A histidine in a loop of the target gives this site its character. Lysines and an arginine surround it, and an aspartate and two prolines lie toward the far edge. It belongs to TusB, a subunit of the sulfurtransferase complex, and the binder facing it is an antibody Fv made of VH and VL. All structures and effects here are computed, not measured: each variant is judged by how a structure prediction model rates its interface beside the baseline's. Whether any of these designs really binds is unknown.

Target, TusB: MLHTISTANQSIVDTQLISQQDAVLFWQNGVIIALQDNPLLNEIIKKTAHCYIIDNDIQARGLQPFIDPRVKIINMQQAVELTAINYPQMNWQ

Starting design, VH and VL: VH: EVQLVQSGPELKKPGASVKVSCKASGYTFTVNYMNWVRQAPGQGLEWMGWINVGTGKPTYADDFKGRFVFSLDTSVSTAYLQISSLKAEDTAVYYCERYDWLDNWGQGTLVTVSS VL: DIQVTQSPSSLSASVGDRVTITCITSTDISYHLNWYQQKPGKVPKLLISGASYLLPGVPSRFSGSGSGTDFTLTISSLQPEDVATYYCLQYWDTPLTFGQGTKVEIK

Folding the sequences together gives this model.
């Protein structure tokens, strides 16, 4: 399953629905969750190693120095490939 | 397709310097970490460190703090490893590797340090 | 630093045998462990990411399992082309750490 997180609102995401085989993609305002020491991120990275963030959205916000290195930075082409492998999608927005 | 093409083999004397290049193609060279990995002859893989391509900030493993310098030239999509004051024990194959979802390795650069 | 102990250092097995390689980490790394294959004279190749995710194009006889501190790579039926050295890598925290490697040979 692919979980997309597009909101900075941490209360919306239920980490109990994230399993080891799932991928998590942070994009849009959701990139704020992937900052180092974010409590929700600390839960998510223990649920799955497959955590990704969209390059354009971190560049637009100047956040690249602060993204947790355990979240892998990808472009939109790689995000399309991710959706082809990890289905269905659950969107947290 | 993603490719990492490294510079050719080097034969150096002790005390010299070497600069290994790693040219990236097939993706946007602005945001990923680039790993550097050493493999001495007959030995295992050793993580030297990485460089944040977006910020240019390097991180080195303890054994590689000092004589080893990572750098970038983003105008030509290239990462560099410079080794100063070469020693015989620096003889190894040096790999660049993209820290990414599907990982990509350069072909390796053999650096031989011999008197 | 997170220490990674890989075992065995070498093994020899017959074609068709089940092969098991283990990595044990000094601290809990969740699922943040990769497995690489390096054939003689070749560059390393990622086989398994995140403990158990098999990369596209990797034969289904390869599998990975484990979490926390104990991880296993399994080759269900060893083939001649599987002769290689295998490495695990933890990527939970810097410095990233490779296991010492396991050389797999056909007897």
């Amino acid at each position: 399953m692919l979980h997309t997180i597009s909101t900075a609102n941490q209360s919306i995401v239920d980490t109990q629905l994230i399993s080891q085989q799932d991928a998590v993609l942070f994009w849009q305002n959701g990139v704020i969750i992937a900052l180092q020491d974010n409590p929700l991120l600390n839960e998510i990275i223990k649920k799955t190693a497959h955590c990704y963030i969209i390059d354009n959205d971190i560049q637009a916000r100047g956040l690249q120095p602060f993204i947790d290195p355990r979240v892998k930075i990808i472009n939109m082409q790689q995000a399309v490939e991710l959706t082809a492998i990890n289905y269905p999608q659950m969107n947290w927005q | 397709e993603v490719q990492l093409v490294q510079s050719g083999p080097e034969l150096k004397k002790p005390g010299a310097s070497v600069k290994v290049s790693c040219k990236a193609s097939g993706y946007t060279f602005t945001v990923n970490y680039m790993n550097w990995v050493r493999q001495a002859p007959g030995q295992g893989l050793e993580w030297m460190g990485w460089i944040n391509v977006g910020t240019g900030k390097p991180t080195y493993a303890d054994d590689f703090k000092g004589r080893f310098v990572f750098s970038l030239d983003t105008s030509v999509s290239t990462a560099y490893l410079q080794i100063s004051s070469l020693k015989a024990e620096d003889t190894a194959v040096y790999y660049c590797e993209r820290y990414d979802w599907l990982d990509n390795w350069g072909q390796g650069t053999l650096v031989t340090v011999s008197s | 630093d997170i220490q990674v102990t890989q075992s065995p250092s070498s093994l020899s097995a017959s074609v068709g045998d089940r092969v098991t390689i283990t990595c044990i980490t000094s601290t809990d790394i969740s699922y943040h462990l990769n497995w690489y294959q390096q054939k003689p004279g070749k560059v390393p190749k990622l086989l398994i990411s995140g403990a158990s995710y098999l990369l596209p194009g990797v034969p289904s006889r390869f599998s990975g399992s484990g979490s926390g501190t104990d991880f296993t790579l399994t080759i269900s039926s060893l083939q001649p082309e599987d002769v290689a050295t295998y490495y695990c890598l933890q990527y939970w925290d810097t410095p990233l750490t490779f296991g010492q490697g396991t050389k797999v040979e056909i007897k």

Numbers run sequentially along each chain. In the starting model, VH covers target D55, Q59, Q64, P65 and P69, while VL covers target Q20, I45, K46, K47, H50 and R70. The starting design is the first baseline.

The first variant carries VH V31N, VL Y31G and VL S52N. In CDR-H1, V31 lies against target D55, Q59, Q64 and I73, and its backbone hydrogen-bonds to Q64. In CDR-L1, Y31 covers target Q20 and K47; in CDR-L2, the S52 side chain hydrogen-bonds to Q20. Does this variant still hold onto the target as well as before?

Result: Yes, and far better, by prediction. N31 keeps Q59, Q64 and the backbone bond, G31 only grazes A49, and N52 now hydrogen-bonds to target H50, as does the backbone of VL G50. The longer, polar N52 may suit that histidine, but the three replacements share the credit. All three join the baseline.

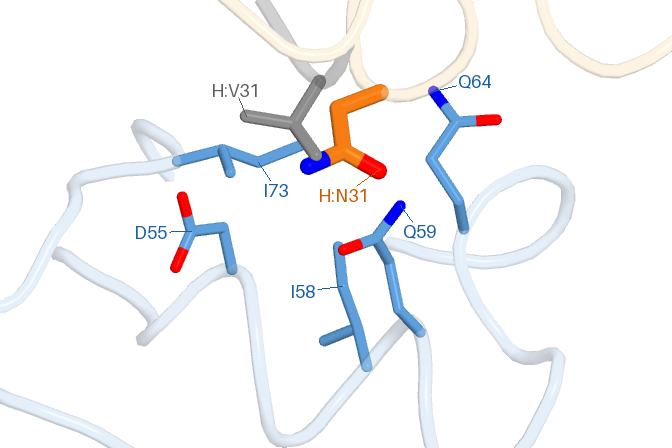
VH V31N near target D55, Q59, Q64 and I73, with the old side chain gray, the new one orange and the target blue. Each close-up shows one of several predicted models, with close polar atoms joined by dashes; the text counts only contacts that most of the models share.

Next come VH Y33V, VH W101P and VL S30G. Y33 (CDR-H1) rests on target P69, W101 (CDR-H3) now lies on I74 and Q78, and S30 (CDR-L1) sits against K46. Judge the variant: does binding to the target drop?

Result: Yes, it is predicted to drop sharply. V33 finds no steady partner, P101 keeps only I74, and G30 scarcely reaches K46. Smaller side chains probably bury less surface here, though no single replacement can be blamed. The baseline stands.

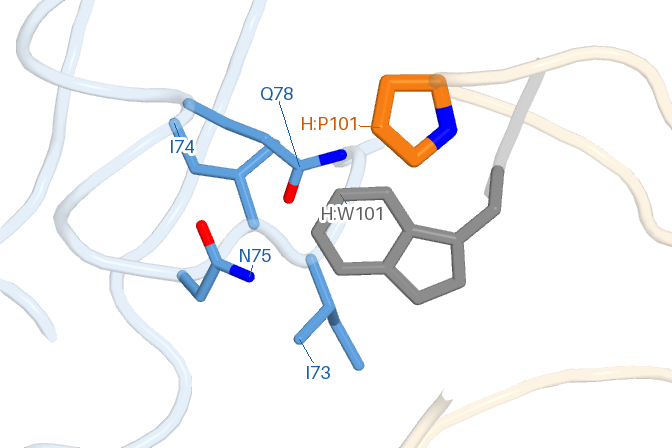
VH W101P beside target I73, I74, N75 and Q78.

Now VL G31W is paired with VL G50T. G31 merely grazes target A49, while the backbone of G50 (CDR-L2) hydrogen-bonds to target H50. Is the variant an improvement over the baseline for binding the target?

Result: No, it's a large step backward in the model. Neither new residue is placed reliably, so there are no contacts to interpret. Added bulk where glycines sat may be hard to fit. The baseline is unchanged.

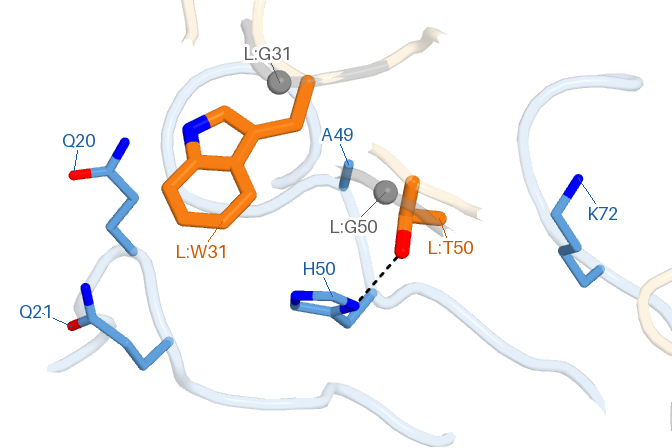
VL G31W and G50T near target Q20, Q21, A49, H50 and K72.

Consider VH N31S with VL H32N. N31 touches target Q59 and Q64 and holds Q64 through its backbone; H32 (CDR-L1) packs among I45, A49 and R70. Are these replacements likely to make the binder stickier toward the target?

Result: No, likely far less sticky. S31 has only faint contact with Q64 and I73, and N32 just grazes the old partners of H32. Losing the aromatic ring at VL 32 is a plausible cause, but the loss at VH 31 came with it. The baseline stays.

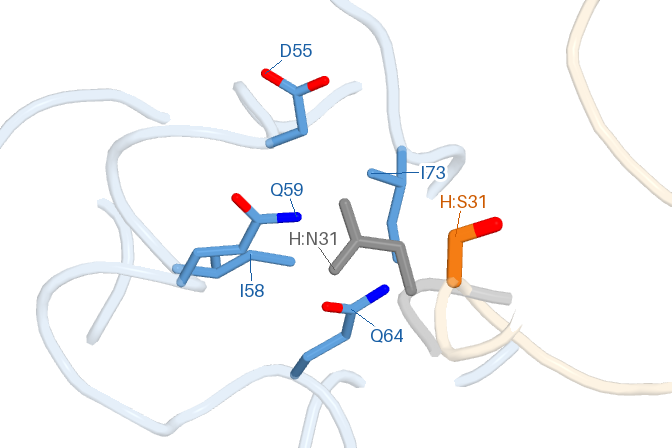
VH N31S near target D55, I58, Q59, Q64 and I73.

Two CDR-L3 replacements follow, VL Y91G and VL W92I. The Y91 side chain hydrogen-bonds to target K72; W92 packs on I45 and R70 and also bonds to R70 through its backbone. Does the variant still hold onto the target as well as before?

Result: Yes, about as well, by prediction. I92 keeps the backbone bond to R70 but not the packing, and G91 barely meets R70. Elsewhere, VH Y99 moves onto K72 and the VH N52 side chain bonds to the backbone of P65, which may offset the losses. Neither replacement is carried forward.

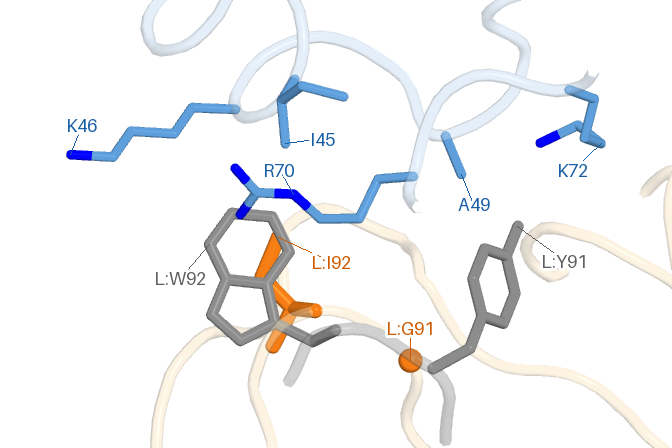
VL Y91G and W92I near target I45, K46, A49, R70 and K72.

The next variant has VL S30L, VL H32E and VL S49I. S30 rests on target K46, H32 packs on I45, A49 and R70, and S49, a framework residue, only skims H50 and K72. Judge it: does binding to the target drop?

Result: Yes, a steep drop is predicted. The model gives no dependable position for any of the three. An acid near R70 might look attractive on charge alone, yet E32 also lacks an aromatic ring. The contacts cannot settle the cause, and the baseline remains.

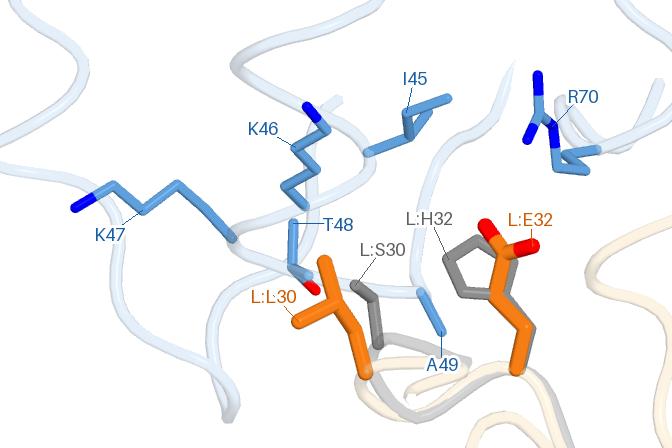
VL S30L and H32E, laid onto the earlier design's pose, near target I45, K46, K47, T48, A49 and R70.

VH N31T, VH T55H and VL G50I come together. N31 contacts target Q59 and Q64, T55 (CDR-H2) leans on P65, and the G50 backbone bonds to H50. Is this variant an improvement over the baseline?

Result: No, it's a step backward, by prediction. T31 keeps only Q64, while H55 still meets P65. I50 gains contact with A49, H50 and K72 but loses the backbone bond, and VL Y53 comes away from H50. The bulk of I50 may crowd Y53, though the replacements are not separated. The baseline holds.

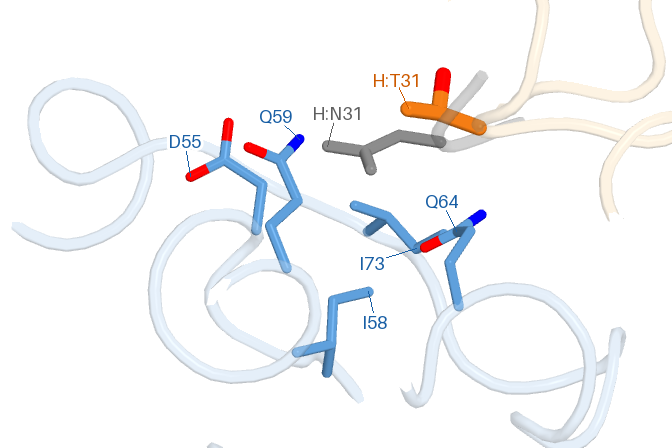
VH N31T near target D55, I58, Q59, Q64 and I73.

Take VH N31D with VL S30D. N31 lies by target Q59 and Q64, and S30 by K46. Is the pair likely to make the binder stickier toward the target?

Result: No, likely less sticky. D31 hydrogen-bonds to Q59 and touches I73, but sits close to target D55, and two negative charges should repel. D30 still lies against K46, and VL Y53 even gains bonds to N86 and the backbone of Q21. The baseline is kept.

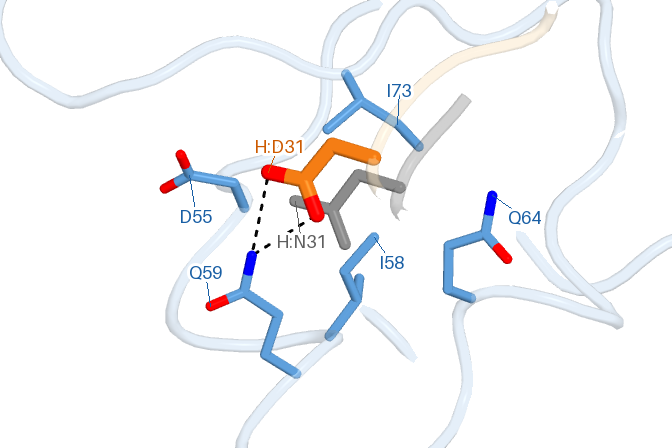
VH N31D near target D55, I58, Q59, Q64 and I73.

VH N31D returns with VH Y33D and VL S49H. N31 meets target Q59 and Q64, Y33 covers P69, and S49 hardly contacts H50 or K72. Does the variant still hold onto the target as well as before?

Result: No, it is predicted to hold on far less well. No trustworthy placement emerges for the new residues. Two added acids on the side of VH facing D55 may be unfavorable, but S49H is also present. The baseline does not move.

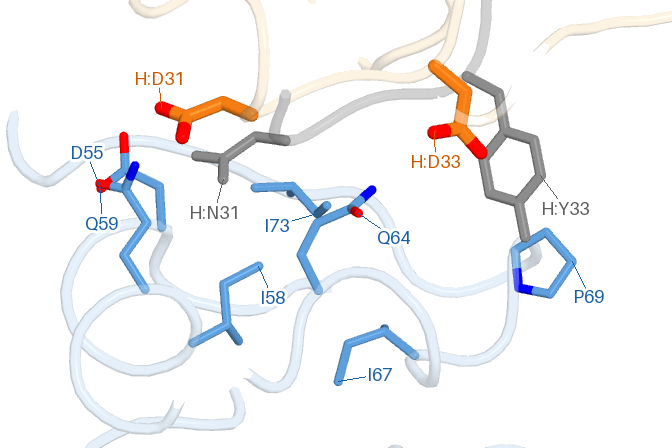
VH N31D and Y33D, laid onto the earlier design's pose, near target D55, I58, Q59, Q64, I67, P69 and I73.

Now VH Y99F joins VL N52Q. Y99 (CDR-H3) packs on target P69, and its side chain bonds to the P69 backbone; the N52 side chain bonds to H50. Judge the variant: does binding to the target drop?

Result: No, it holds about steady in the model. F99 barely meets P69, but Q52 keeps the bond to H50 and adds contact with Q21 and the backbone of Q20. Its retained amide may balance the lost tyrosine hydroxyl. Being no better, the variant is set aside.

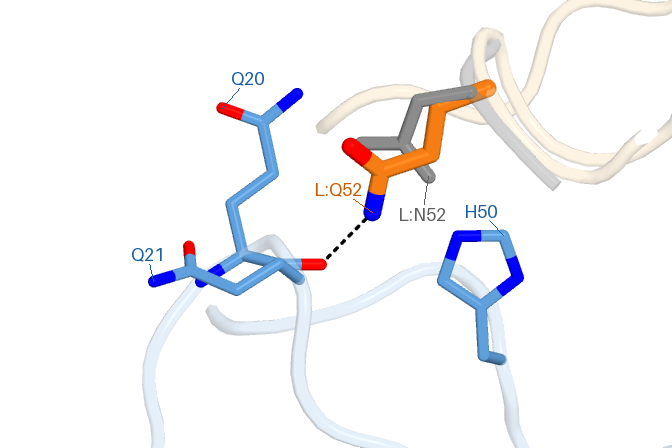
VL N52Q near target Q20, Q21 and H50.

VL G31Y and VL Y53F are next. G31 has only a light touch on target A49; Y53 (CDR-L2) packs on H50 and I85. Is the variant an improvement over the baseline?

Result: No, it's predicted to be a large step backward. Y31 covers Q20, K46 and K47, and F53 keeps H50, yet VL S30 loses K46 and VH W101 leaves I74 and Q78. The larger Y31 may disturb its neighbors, but Y53F could contribute. The baseline remains.

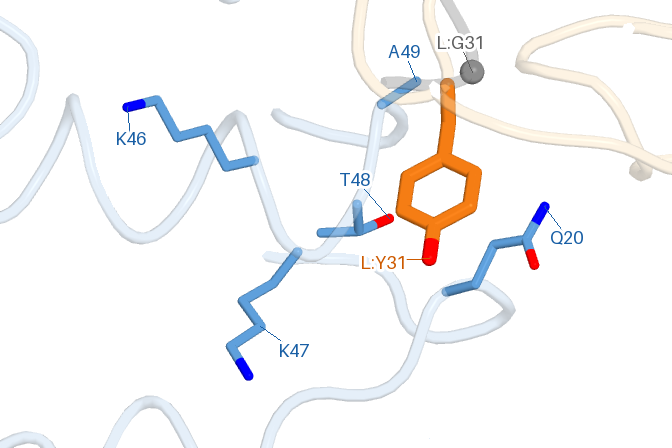
VL G31Y near target Q20, K46, K47, T48 and A49.

VH W101P now appears with VL H32F. W101 lies on target I74 and Q78, and H32 on I45, A49 and R70. Is this pair likely to make the binder stickier toward the target?

Result: Yes, likely stickier. F32 retains all three contacts, P101 moves to K72, and the S30 side chain now bonds to the backbones of I45 and K46. Phenylalanine keeps a ring and is less polar, which plausibly suits I45 and A49, though the gain belongs to the pair. Both replacements enter the baseline.

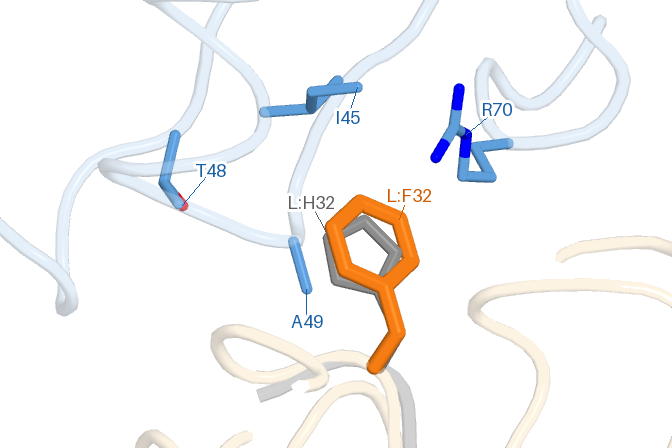
VL H32F near target I45, T48, A49 and R70.

VL S30H is tried with VL G50H. S30 bonds to the backbones of target I45 and K46 and packs on K46; the G50 backbone bonds to target H50. Does the variant still hold onto the target as well as before?

Result: No, it is predicted to hold on far less well. The new VL H30 keeps K46 but not the bonds. The new VL H50 reaches target A49, H50 and K72, while VL Y53 loses Q21, H50 and N86. Bulk at VL 50 may again displace Y53, with S30H a possible contributor. The baseline stands.

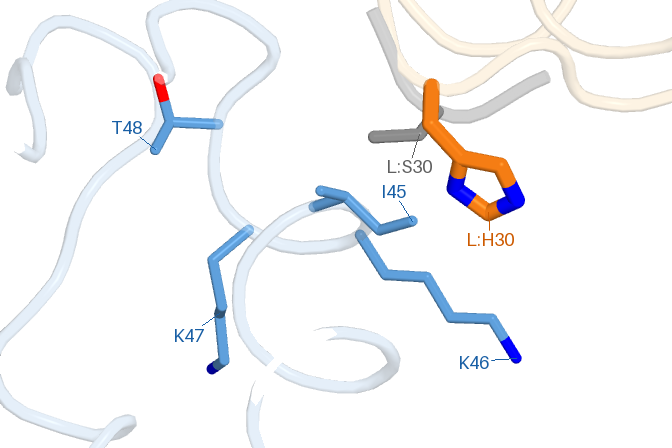
VL S30H near target I45, K46, K47 and T48.

VH Y99H, VL G31D and VL F32I arrive together. Y99 packs on and bonds to target P69, G31 grazes Q20 and A49, and F32 packs on I45, A49 and R70. Judge the variant: does binding to the target drop?

Result: Yes, a large drop is predicted. None of the new residues is confidently placed. I32 is greasy but has no ring, which may matter, yet the contacts cannot single it out. The baseline stays.

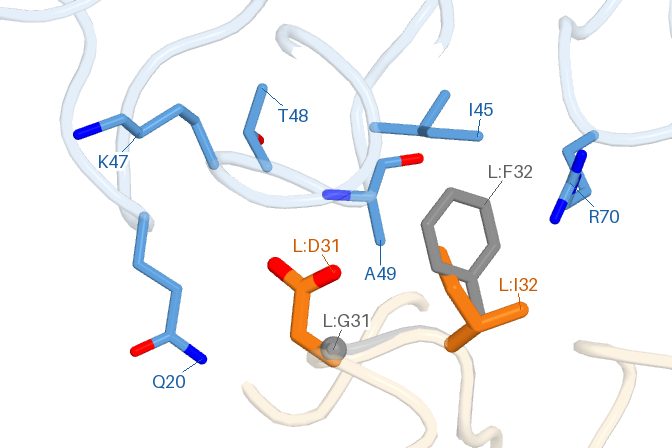
VL G31D and F32I, laid onto the earlier design's pose, near target Q20, I45, K47, T48, A49 and R70.

VH Y33N is combined with VH P101I. Y33 covers target P69, and P101 rests on K72. Is the variant an improvement over the baseline?

Result: No, it's roughly on par, by prediction. N33 only grazes P69, whereas I101 packs on I74, Q78 and L82. That greasy contact may compensate for what Y33 gave. Neither replacement is kept.

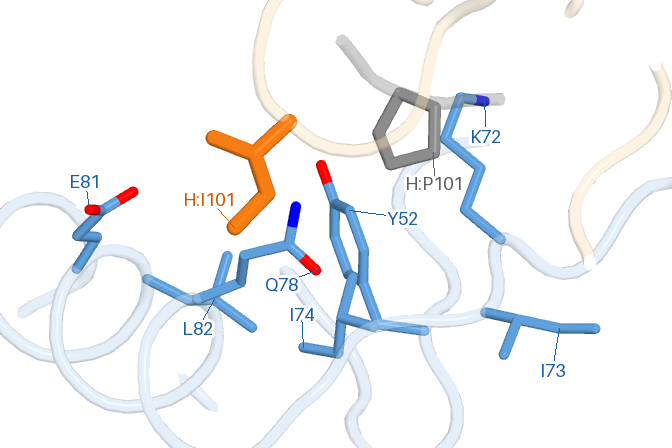
VH P101I near target Y52, K72, I73, I74, Q78, E81 and L82.

Next are VH N31I and VL S30W. N31 now hydrogen-bonds to target Q59 and lies on I73; S30 bonds to the backbones of I45 and K46 and packs on K46. Is the pair likely to make the binder stickier toward the target?

Result: No, likely about unchanged. I31 spreads over D55, Q59, Q64 and I73, with a backbone bond to Q64. W30 stays on K46 without the S30 bonds, and VL Y53 loses two of its own. Greater packing may offset fewer hydrogen bonds. The baseline is retained.

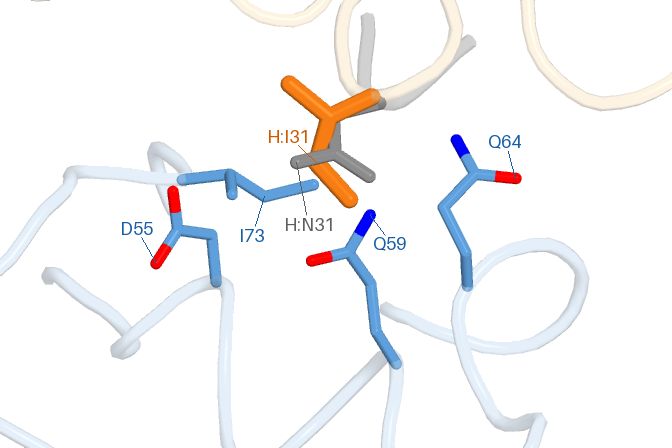
VH N31I near target D55, Q59, Q64 and I73.

VL S30A comes with VL G50M. S30 bonds to target I45 and K46, and the G50 backbone to H50. Does the variant still hold onto the target as well as before?

Result: No, it is predicted to hold on far less well. A30 still touches K46 but cannot replace the side-chain bonds. M50 packs on A49, H50, Y52 and K72, yet its backbone bond is gone, as are Y53's bonds to Q21 and N86. Extra contact at VL 50 apparently does not repay those losses, though S30A may share the blame. The baseline is unchanged.

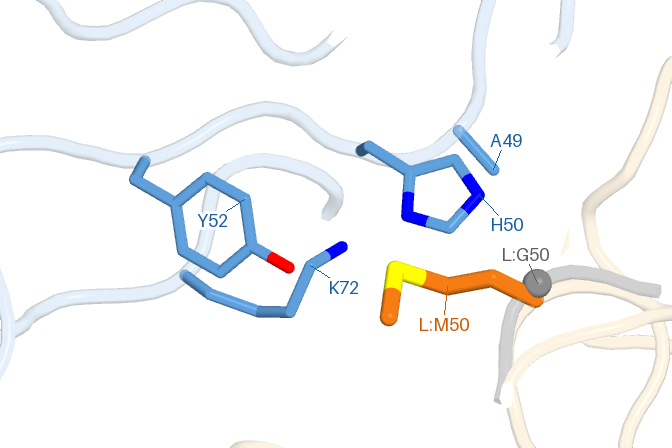
VL G50M near target A49, H50, Y52 and K72.

The overall best is therefore the baseline with VH V31N and W101P and VL Y31G, H32F and S52N, predicted to be far better than the start.

Final design, VH and VL: VH: EVQLVQSGPELKKPGASVKVSCKASGYTFTNNYMNWVRQAPGQGLEWMGWINVGTGKPTYADDFKGRFVFSLDTSVSTAYLQISSLKAEDTAVYYCERYDPLDNWGQGTLVTVSS VL: DIQVTQSPSSLSASVGDRVTITCITSTDISGFLNWYQQKPGKVPKLLISGANYLLPGVPSRFSGSGSGTDFTLTISSLQPEDVATYYCLQYWDTPLTFGQGTKVEIK

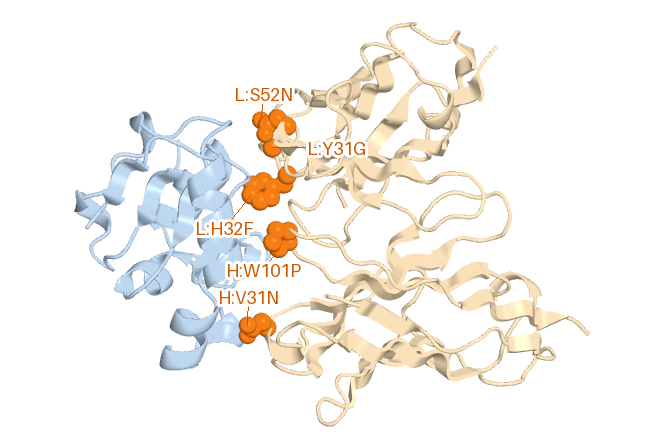
The whole final complex, target pale blue and binder pale orange, with side chains that differ from the start as orange spheres.

What this target wants, as far as the predictions favor anything, is mostly written in VL. Position 32 favors an aromatic ring over I45, A49 and R70: F came with a gain, while N, E and I came with large losses, always in company. Position 50 favors glycine, whose backbone meets H50; T, I, H and M all appeared in losing variants. Position 31 also favors glycine, since W, Y and D fared badly in combinations. At 52, an amide that reaches H50 looks suitable, with N and Q both acceptable. At 30, serine's small polar side chain serves I45 and K46, though W was tolerated beside VH N31I. Y53 is worth keeping for its links to Q21, H50 and N86, but its own role was never isolated.

VH looks more forgiving. Position 31 accepts N or I, while an acid near D55 is best avoided. Y33 and Y99 serve P69, yet each was replaced without a clear loss in one pairing, and position 101 accepts P or I. VL Y91 and W92 were likewise replaced together at little predicted cost, before the later changes. The broader caution is to avoid bulk at VL 31 and 50: new contacts there did not bring a better predicted interface.